# Fitting a nanobody to a molybdenum cofactor biosynthesis protein F domain

A proline, its side chain closed into a ring, sits in a surface loop beside strands bearing a glutamate, an arginine and several small polar residues. This is our site on the target, a molybdenum cofactor biosynthesis protein F N-terminal domain-containing protein from Gammaproteobacteria. All structures and binding effects here are computed estimates, untested by experiment.

Target: MNIQRILLLVLALFISNANAAESELNELVEKTRKLNGTTISYEYTSGKAYNVKFEEAGVSYRYLTGSKPALWWGPFPYQAFEVEDNVFMAAWFEQGYGDYVTLLVNLNNNLLYGSAILRGEDVHFHGAKINTISRSKHAE

Starting nanobody: EVQLVESGGGVVQPGGSLRLSCVASRIDFRARIMAWYRQTPGNQRDWLATILTNGYALYADSVKGRFTVSRDNAKNTVYLQMNSLRPEDTALYYCRDLDNNYWGQGTLVTVSS

The predicted pose of the binder on its target:
């Protein structure tokens, strides 16, 4: 085996290792649909409580402590990352209302953190306890 | 079709107690979020309490500490225990499955001295 074949084999190993590292990063930043089929209820420390469902068509929610707790808003298209196993960062824009919502949902410890800009002017930033979780078998 | 039948209303003096019942049929009751409302003449129905599938309860400020909602999934029944009743609690009381748009007949509670 001559030195050119050794150098080509060494170079192939470096290229393979670089491709593997890039592939791992791409998987870590890949968007997920695994929240599809998930419905949660959660209560912020303010006492305001919500029921949120994630579906292929989007995210819908209802305000459980409001005057019309049966009324669903949505669906709004959403995007999400699974930032660790069963920990999701999900975000959506509520077209027509001018609201932008981000939730960090930790299904391992039943905690949720919400960030929202309402009508482009009111910033909301709150933590919540997840009270119920329902998931379908069709999580992606 | 969903059926919701409220009962247990009646006439009671201020400071008294009543327990309302709501029997649900033709739904998978253990999977439903249930709620209680009340209505006075000329007004819309007011939300009072919500009970989640696991029995965790949420209350309107006006009834917190006086009313307790509970559920019995084996009997498809949700309850509202009302204590320290006041004349302003006089109303027609309804239960609701939050996943449908049906209302029962309601049960009347009258609190008068």
């Amino acid at each position: 085996m001559n030195i050119q074949r050794i150098l080509l084999l060494v170079l192939a190993l470096f290229i393979s290792n670089a491709n593997a590292a890039e592939s791992e990063l791409n998987e870590l930043v890949e968007k997920t649909r695994k929240l599809n089929g998930t419905t949660i209820s959660y209560e912020y420390t303010s006492g305001k409580a919500y029921n949120v469902k994630f579906e292929e068509a989007g995210v819908s929610y209802r305000y459980l402590t409001g005057s019309k707790p049966a009324l669903w808003w949505g669906p709004f298209p959403y995007q999400a990352f699974e930032v660790e196993d069963n920990v999701f960062m999900a975000a959506w824009f509520e077209q027509g209302y001018g609201d932008y919502v981000t939730l960090l949902v930790n299904l391992n410890n039943n905690l949720l953190y919400g960030s929202a800009i309402l009508r482009g002017e009111d910033v909301h930033f709150h933590g919540a306890k997840i009270n119920t979780i329902s998931r379908s078998k069709h999580a992606e | 079709e969903v059926q919701l039948v409220e009962s247990g209303g009646g006439v009671v003096q201020p400071g008294g107690s009543l327990r309302l019942s709501c029997v649900a049929s033709r739904i998978d009751f253990r999977a439903r979020i249930m709620a209680w409302y009340r209505q006075t003449p000329g007004n819309q129905r007011d939300w009072l309490a919500t009970i989640l599938t696991n029995g965790y309860a949420l209350y309107a400020d006006s009834v917190k500490g006086r009313f307790t909602v509970s559920r019995d999934n084996a009997k498809n029944t949700v309850y509202l225990q009302m204590n320290s009743l006041r004349p302003e609690d006089t109303a027609l009381y309804y239960c609701r499955d939050l996943d449908n748009n049906y209302w029962g007949q309601g049960t009347l509670v009258t609190v008068s001295s």

Numbering is sequential along each chain and follows no antibody scheme. At the start, the binder's framework residues Tyr37 and Trp47 rest on the target's Pro69. Its CDR2 loop reaches target Glu43, Ala49, Leu64, Thr65, Asn131 and Thr132, while CDR3 meets Arg62, Pro69 and Ala70. Each mutant is made from the best design so far, called the parent, and every swap is in the binder.

## 1. Position 50

Arginine in place of Thr50 is predicted to shift binding very unfavorably. This CDR2 threonine only grazes target Leu64, and the mutant cannot be placed reliably on the target. A long, charged side chain probably fits poorly beside that leucine. The parent stays.

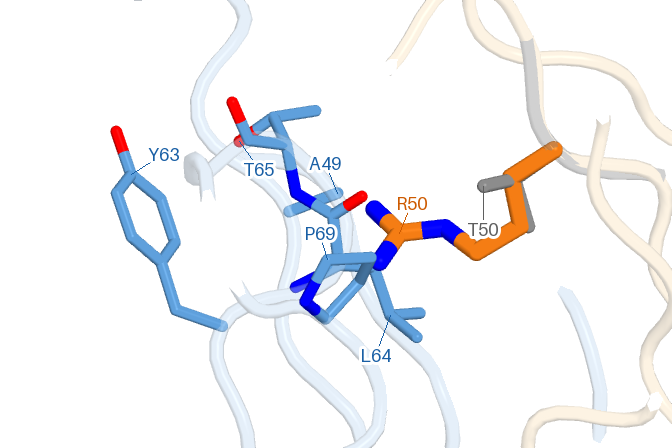
Arginine (orange) in place of Thr50 (gray), overlaid on the parent's pose near target Leu64, Thr65 and Pro69 (blue). Here and below, any dashes link polar atoms that lie close in one sampled model; the text goes by what most predictions agree on, which may be fewer bonds.

## 2. Position 54

With leucine in place of Asn54, modeled binding is far inferior to the parent's. This CDR2 asparagine hydrogen-bonds to the backbone of target Asn131 and lies against Thr132. Leucine is similar in size but cannot make that bond, which may be why no dependable complex emerges. Asn54 is retained.

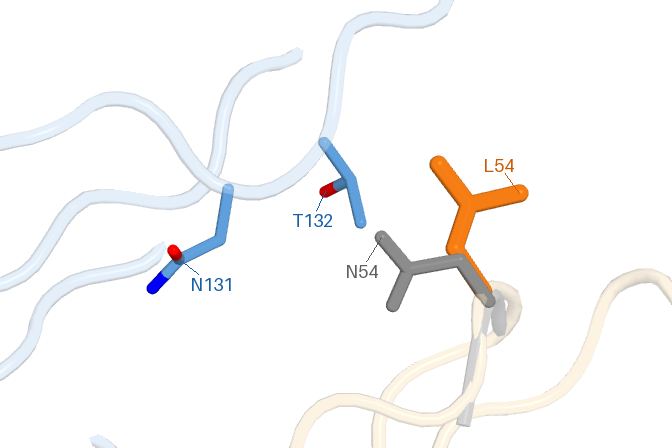
Leucine in place of Asn54, overlaid on the parent's pose beside target Asn131 and Thr132.

## 3. Positions 33 and 50

Following two swaps, lysine in place of Ile33 and serine in place of Thr50, predicted binding is sharply reduced. Ile33, in CDR1, brushes target Asn51 and Arg62, and Thr50 brushes Leu64. The mutant's placement is uncertain. Lysine could repel Arg62 and serine offers less nonpolar surface, but the effects cannot be separated. Neither swap is kept.

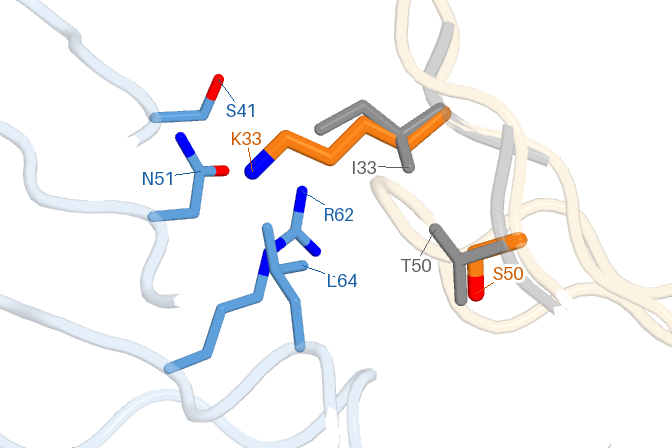
Lysine in place of Ile33 and serine in place of Thr50, overlaid on the parent's pose near target Asn51, Arg62 and Leu64.

## 4. Positions 58 and 101

With phenylalanine in place of Leu58 and aspartate in place of Asn101, the complex is expected to form more readily. Leu58, in CDR2, lies against target Ala49, Leu64 and Thr65, and the broader ring keeps these contacts while reaching Glu43. Nearby, binder Trp47 gains contact with Ser67, Leu52 with Ser41, and Tyr56 packs against Glu43.

Position 101, in CDR3, has no lasting target contact before or after. The ring is therefore the likelier cause, though this pair cannot prove it. Both swaps enter the new parent.

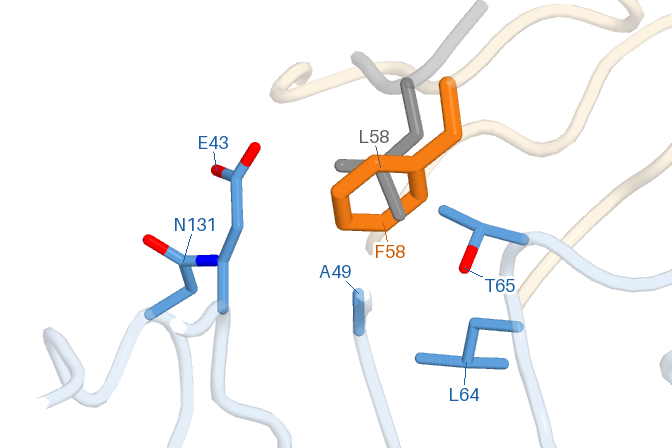
Phenylalanine in place of Leu58, with target Glu43, Ala49, Leu64 and Thr65.

## 5. Positions 33 and 56

A mutant with valine in place of Ile33 and alanine in place of Tyr56 is predicted to bind more loosely. The CDR2 tyrosine hydrogen-bonds to target Glu43 and rests on Glu43 and Asn131, whereas alanine only skims Asn131. Valine keeps a faint contact with Arg62, and binder Leu52 loses Ser41. The missing tyrosine is a plausible cause, although valine may contribute. The parent stands.

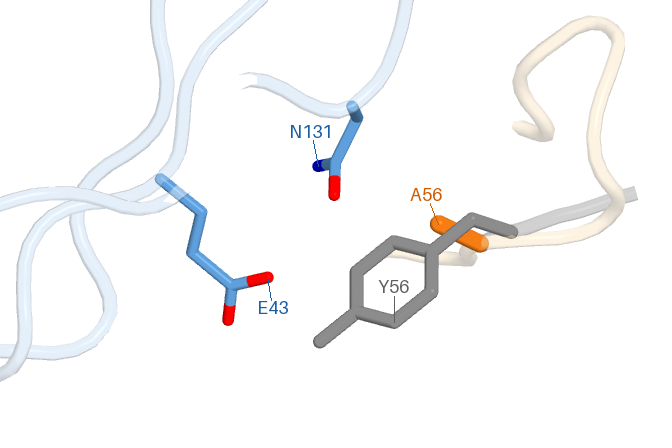
Alanine in place of Tyr56, with target Glu43 and Asn131.

## 6. Position 54

Tyrosine in place of Asn54 gives a large loss in predicted affinity, with no trustworthy binding arrangement. Tyrosine can hydrogen-bond, but its hydroxyl lies much farther out than asparagine's amide. It probably cannot reproduce the close approach to the backbone of target Asn131. Asparagine stays.

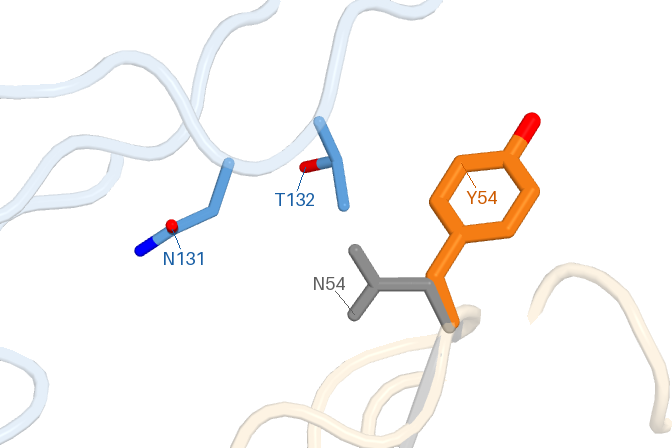
Tyrosine in place of Asn54, overlaid on the parent's pose beside target Asn131 and Thr132.

## 7. Position 50

Phenylalanine in place of Thr50 shifts modeled binding strongly for the worse. The parent's threonine lightly touches target Leu64 and Pro69, while the mutant has no well-defined position on the target. Since arginine also fares badly here, limited room is a reasonable inference. The swap is dropped.

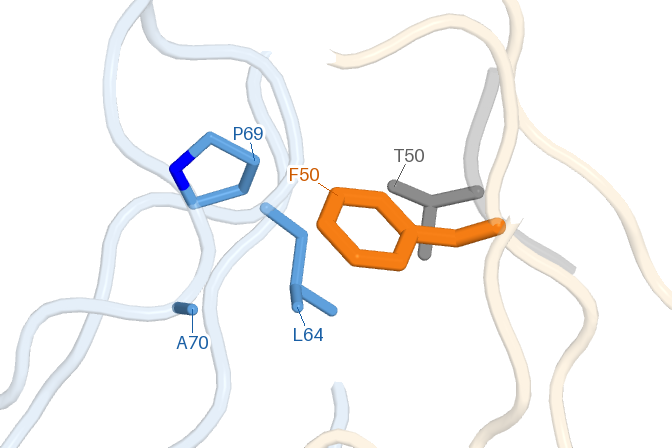
Phenylalanine in place of Thr50, near target Leu64, Pro69 and Ala70.

## 8. Position 58

Set against the parent, the mutant with asparagine in place of Phe58 is far inferior in predicted binding. The ring covers target Glu43, Ala49, Leu64 and Thr65, and without it no reliable complex is obtained. A small polar amide seems a poor cover for this partly nonpolar patch. Phe58 remains.

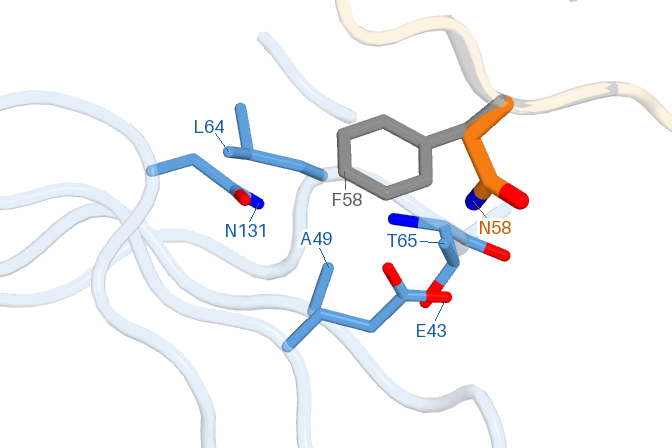
Asparagine in place of Phe58, overlaid on the parent's pose by target Glu43, Ala49, Leu64 and Thr65.

## 9. Position 58

With lysine in place of Phe58, expected binding is greatly reduced. Lysine might in principle pair with target Glu43, but the mutant cannot be positioned with confidence. Its flexible, charged chain apparently does not replace a broad face against Ala49, Leu64 and Thr65. The parent is unchanged.

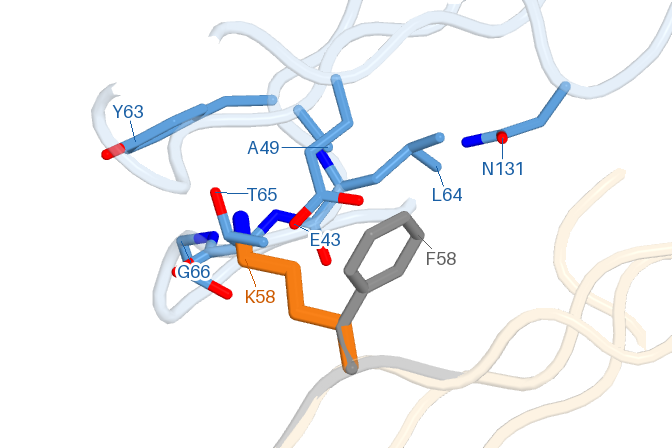
Lysine in place of Phe58, overlaid on the parent's pose by target Glu43, Ala49, Leu64 and Thr65.

## 10. Position 50

With valine in place of Thr50, the complex is predicted to form more readily. Where threonine only grazes target Leu64 and Pro69, valine sits firmly against the proline. The two side chains have nearly the same shape, with a methyl replacing a hydroxyl. This position thus appears to favor nonpolar surface without the bulk of phenylalanine or arginine. The mutant becomes the parent.

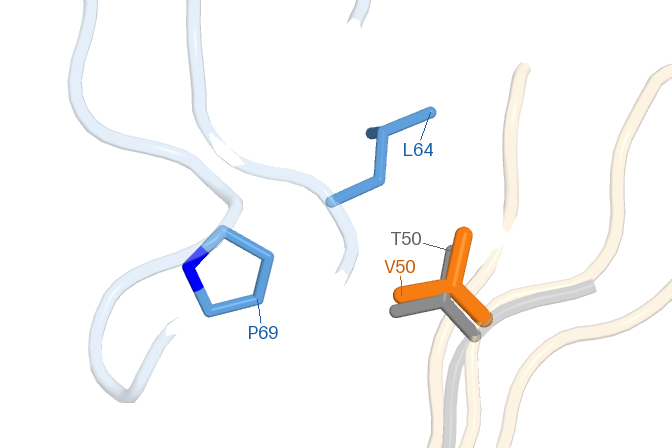
Valine in place of Thr50, with target Leu64 and Pro69.

## 11. Positions 54 and 96

With methionine in place of Asn54 and phenylalanine in place of Arg96, the nanobody is expected to bind far more loosely. Methionine lacks the amide that bonds to the backbone of target Asn131, and Arg96, in CDR3, has only a marginal contact with Ala70. The mutant's placement is unresolved. The result agrees with the other swaps at 54, but the share due to position 96 is unknown. Both are discarded.

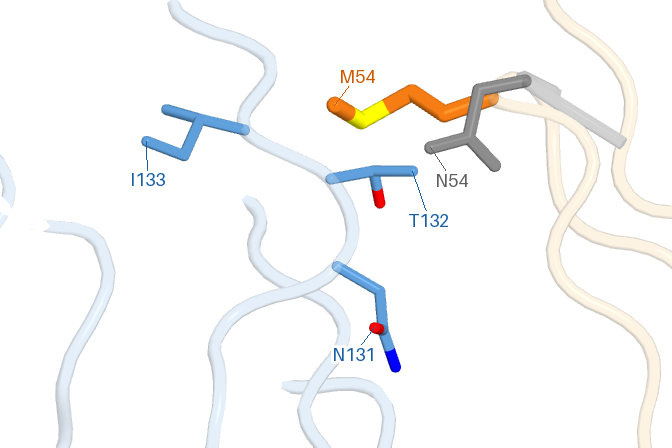
Methionine in place of Asn54, overlaid on the parent's pose near target Asn131, Thr132 and Ile133.

## 12. Position 58

Tyrosine in place of Phe58 leaves predicted affinity about level with the parent's. The ring keeps its contacts with target Glu43, Ala49, Leu64 and Thr65, and adds a hydrogen bond to Asn131. A new bond need not help, perhaps because both partners must give up bonds to water. Phenylalanine is kept.

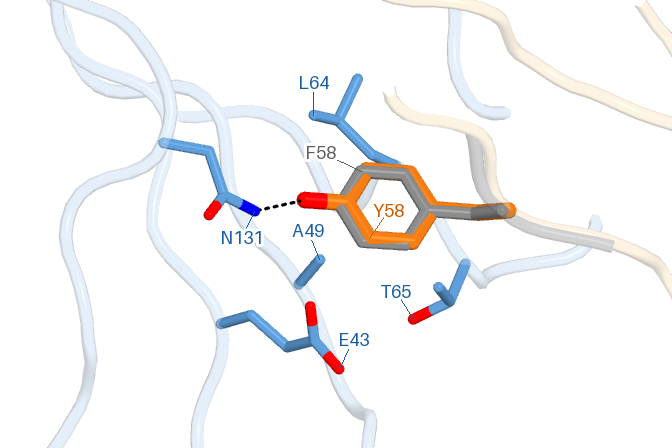
Tyrosine in place of Phe58, with target Glu43, Ala49, Leu64, Thr65 and Asn131.

## 13. Position 98

Glycine in place of Leu98 moves computed binding steeply downward. This CDR3 leucine nestles against target Arg62, Pro69 and Ala70, and its backbone hydrogen-bonds to Arg62. Glycine could still offer that bond, yet no convincing complex appears. Lost side-chain packing and a more flexible loop are both likely contributors. Leu98 stays.

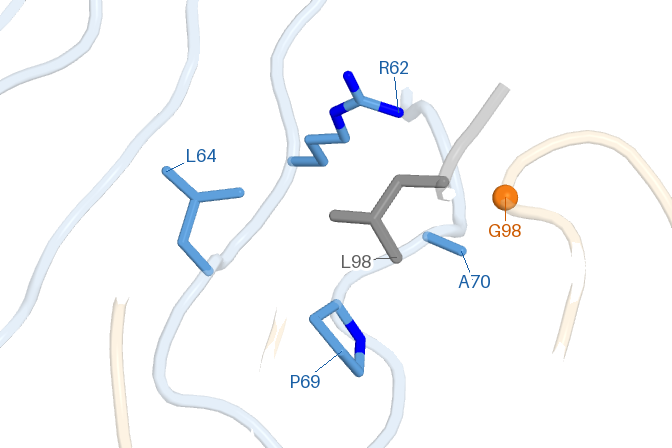
Glycine in place of Leu98, near target Arg62, Pro69 and Ala70.

## 14. Position 56

The mutant with arginine in place of Tyr56 proves superior to the parent in predicted binding. Tyrosine's hydrogen bond to target Glu43 gives way to a salt bridge. Its packing on Glu43 and Asn131 goes, as does binder Phe58's contact with Leu64, so the charge pairing seems to outweigh those losses. Arg56 is carried into the new parent.

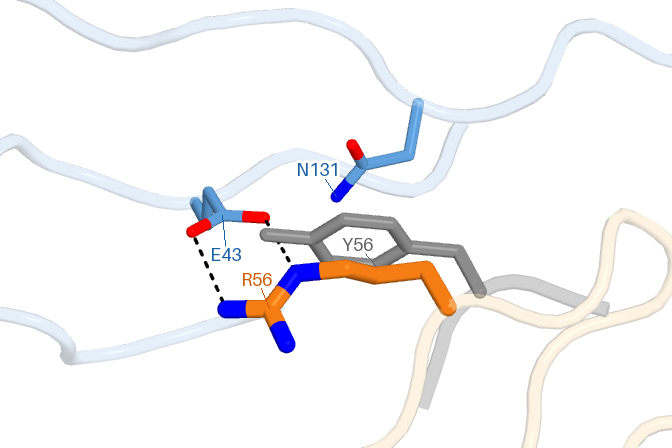
Arginine in place of Tyr56, with target Glu43 and Asn131.

## 15. Position 33

With serine in place of Ile33, modeled binding is much reduced. Isoleucine makes only glancing contacts with target Asn51, Arg62 and Leu64, and these hardly explain why the mutant has no reliable placement. It may support the neighboring binder loops, but that is conjecture. Ile33 is retained.

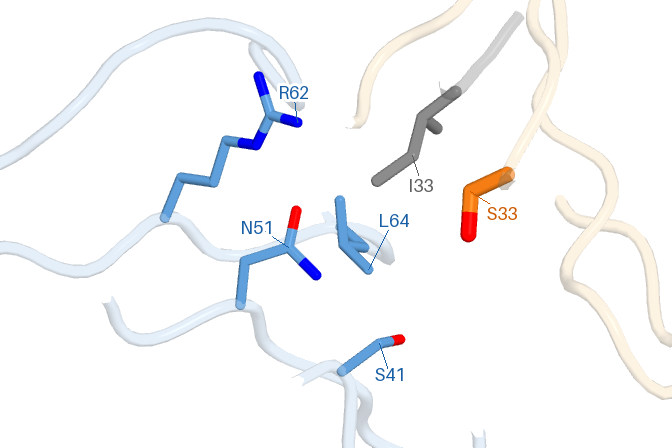
Serine in place of Ile33, near target Asn51, Arg62 and Leu64.

## 16. Positions 32 and 58

With histidine in place of Arg32 and leucine in place of Phe58, the complex is expected to form far less readily. Position 32, in CDR1, has no persistent target contact either way. Leucine keeps target Glu43 and Thr65 but loses Ala49. Binder Tyr37 gains Pro69, while Val50 loses it, Trp47 loses Gly66 and Leu52 loses Ser41. This again suggests value in a ring at 58, though histidine may share responsibility. The parent stands.

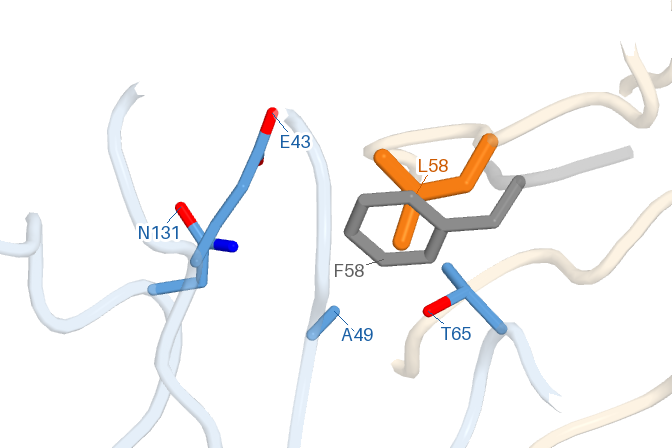
Leucine in place of Phe58, with target Glu43, Ala49 and Thr65.

## What the target asks of a binder

The best design is mutant 14, carrying Val50, Arg56, Phe58 and Asp101. It is predicted to bind far better than the starting nanobody, and its modeled interface is moderately confident.

Final nanobody: EVQLVESGGGVVQPGGSLRLSCVASRIDFRARIMAWYRQTPGNQRDWLAVILTNGRAFYADSVKGRFTVSRDNAKNTVYLQMNSLRPEDTALYYCRDLDNDYWGQGTLVTVSS

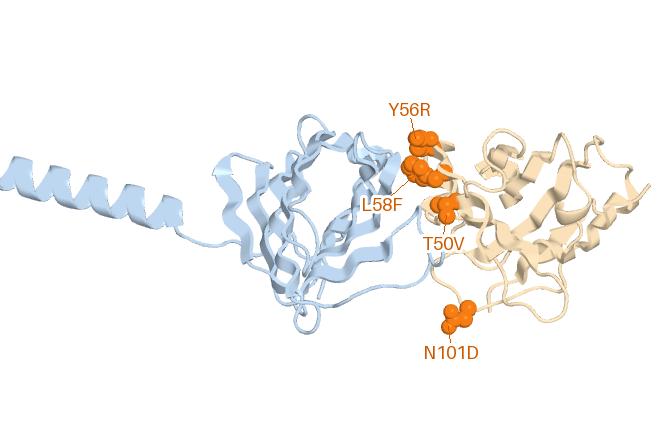
The final complex, with the target pale blue, the binder pale orange and the side chains that differ from the start as orange spheres.

The predictions favor nonpolar cover for the target's Pro69 loop, supplied by binder Trp47, Leu98 and a compact valine at 50. They favor an aromatic ring at 58 over target Glu43, Ala49 and Thr65, with phenylalanine and tyrosine about equal. For polar partners, they favor arginine at 56 opposite Glu43 and asparagine at 54 against the backbone of Asn131. Binder Leu52 lies against Ser41, Asn131 and Thr132, and Asp99 forms a salt bridge with Arg62, though neither is tested by a swap.

The same predictions argue against bulk at 50, hydrophobic or aromatic replacements at 54, asparagine or lysine at 58, and glycine at 98. They also favor keeping isoleucine at 33, however light its contact with the target.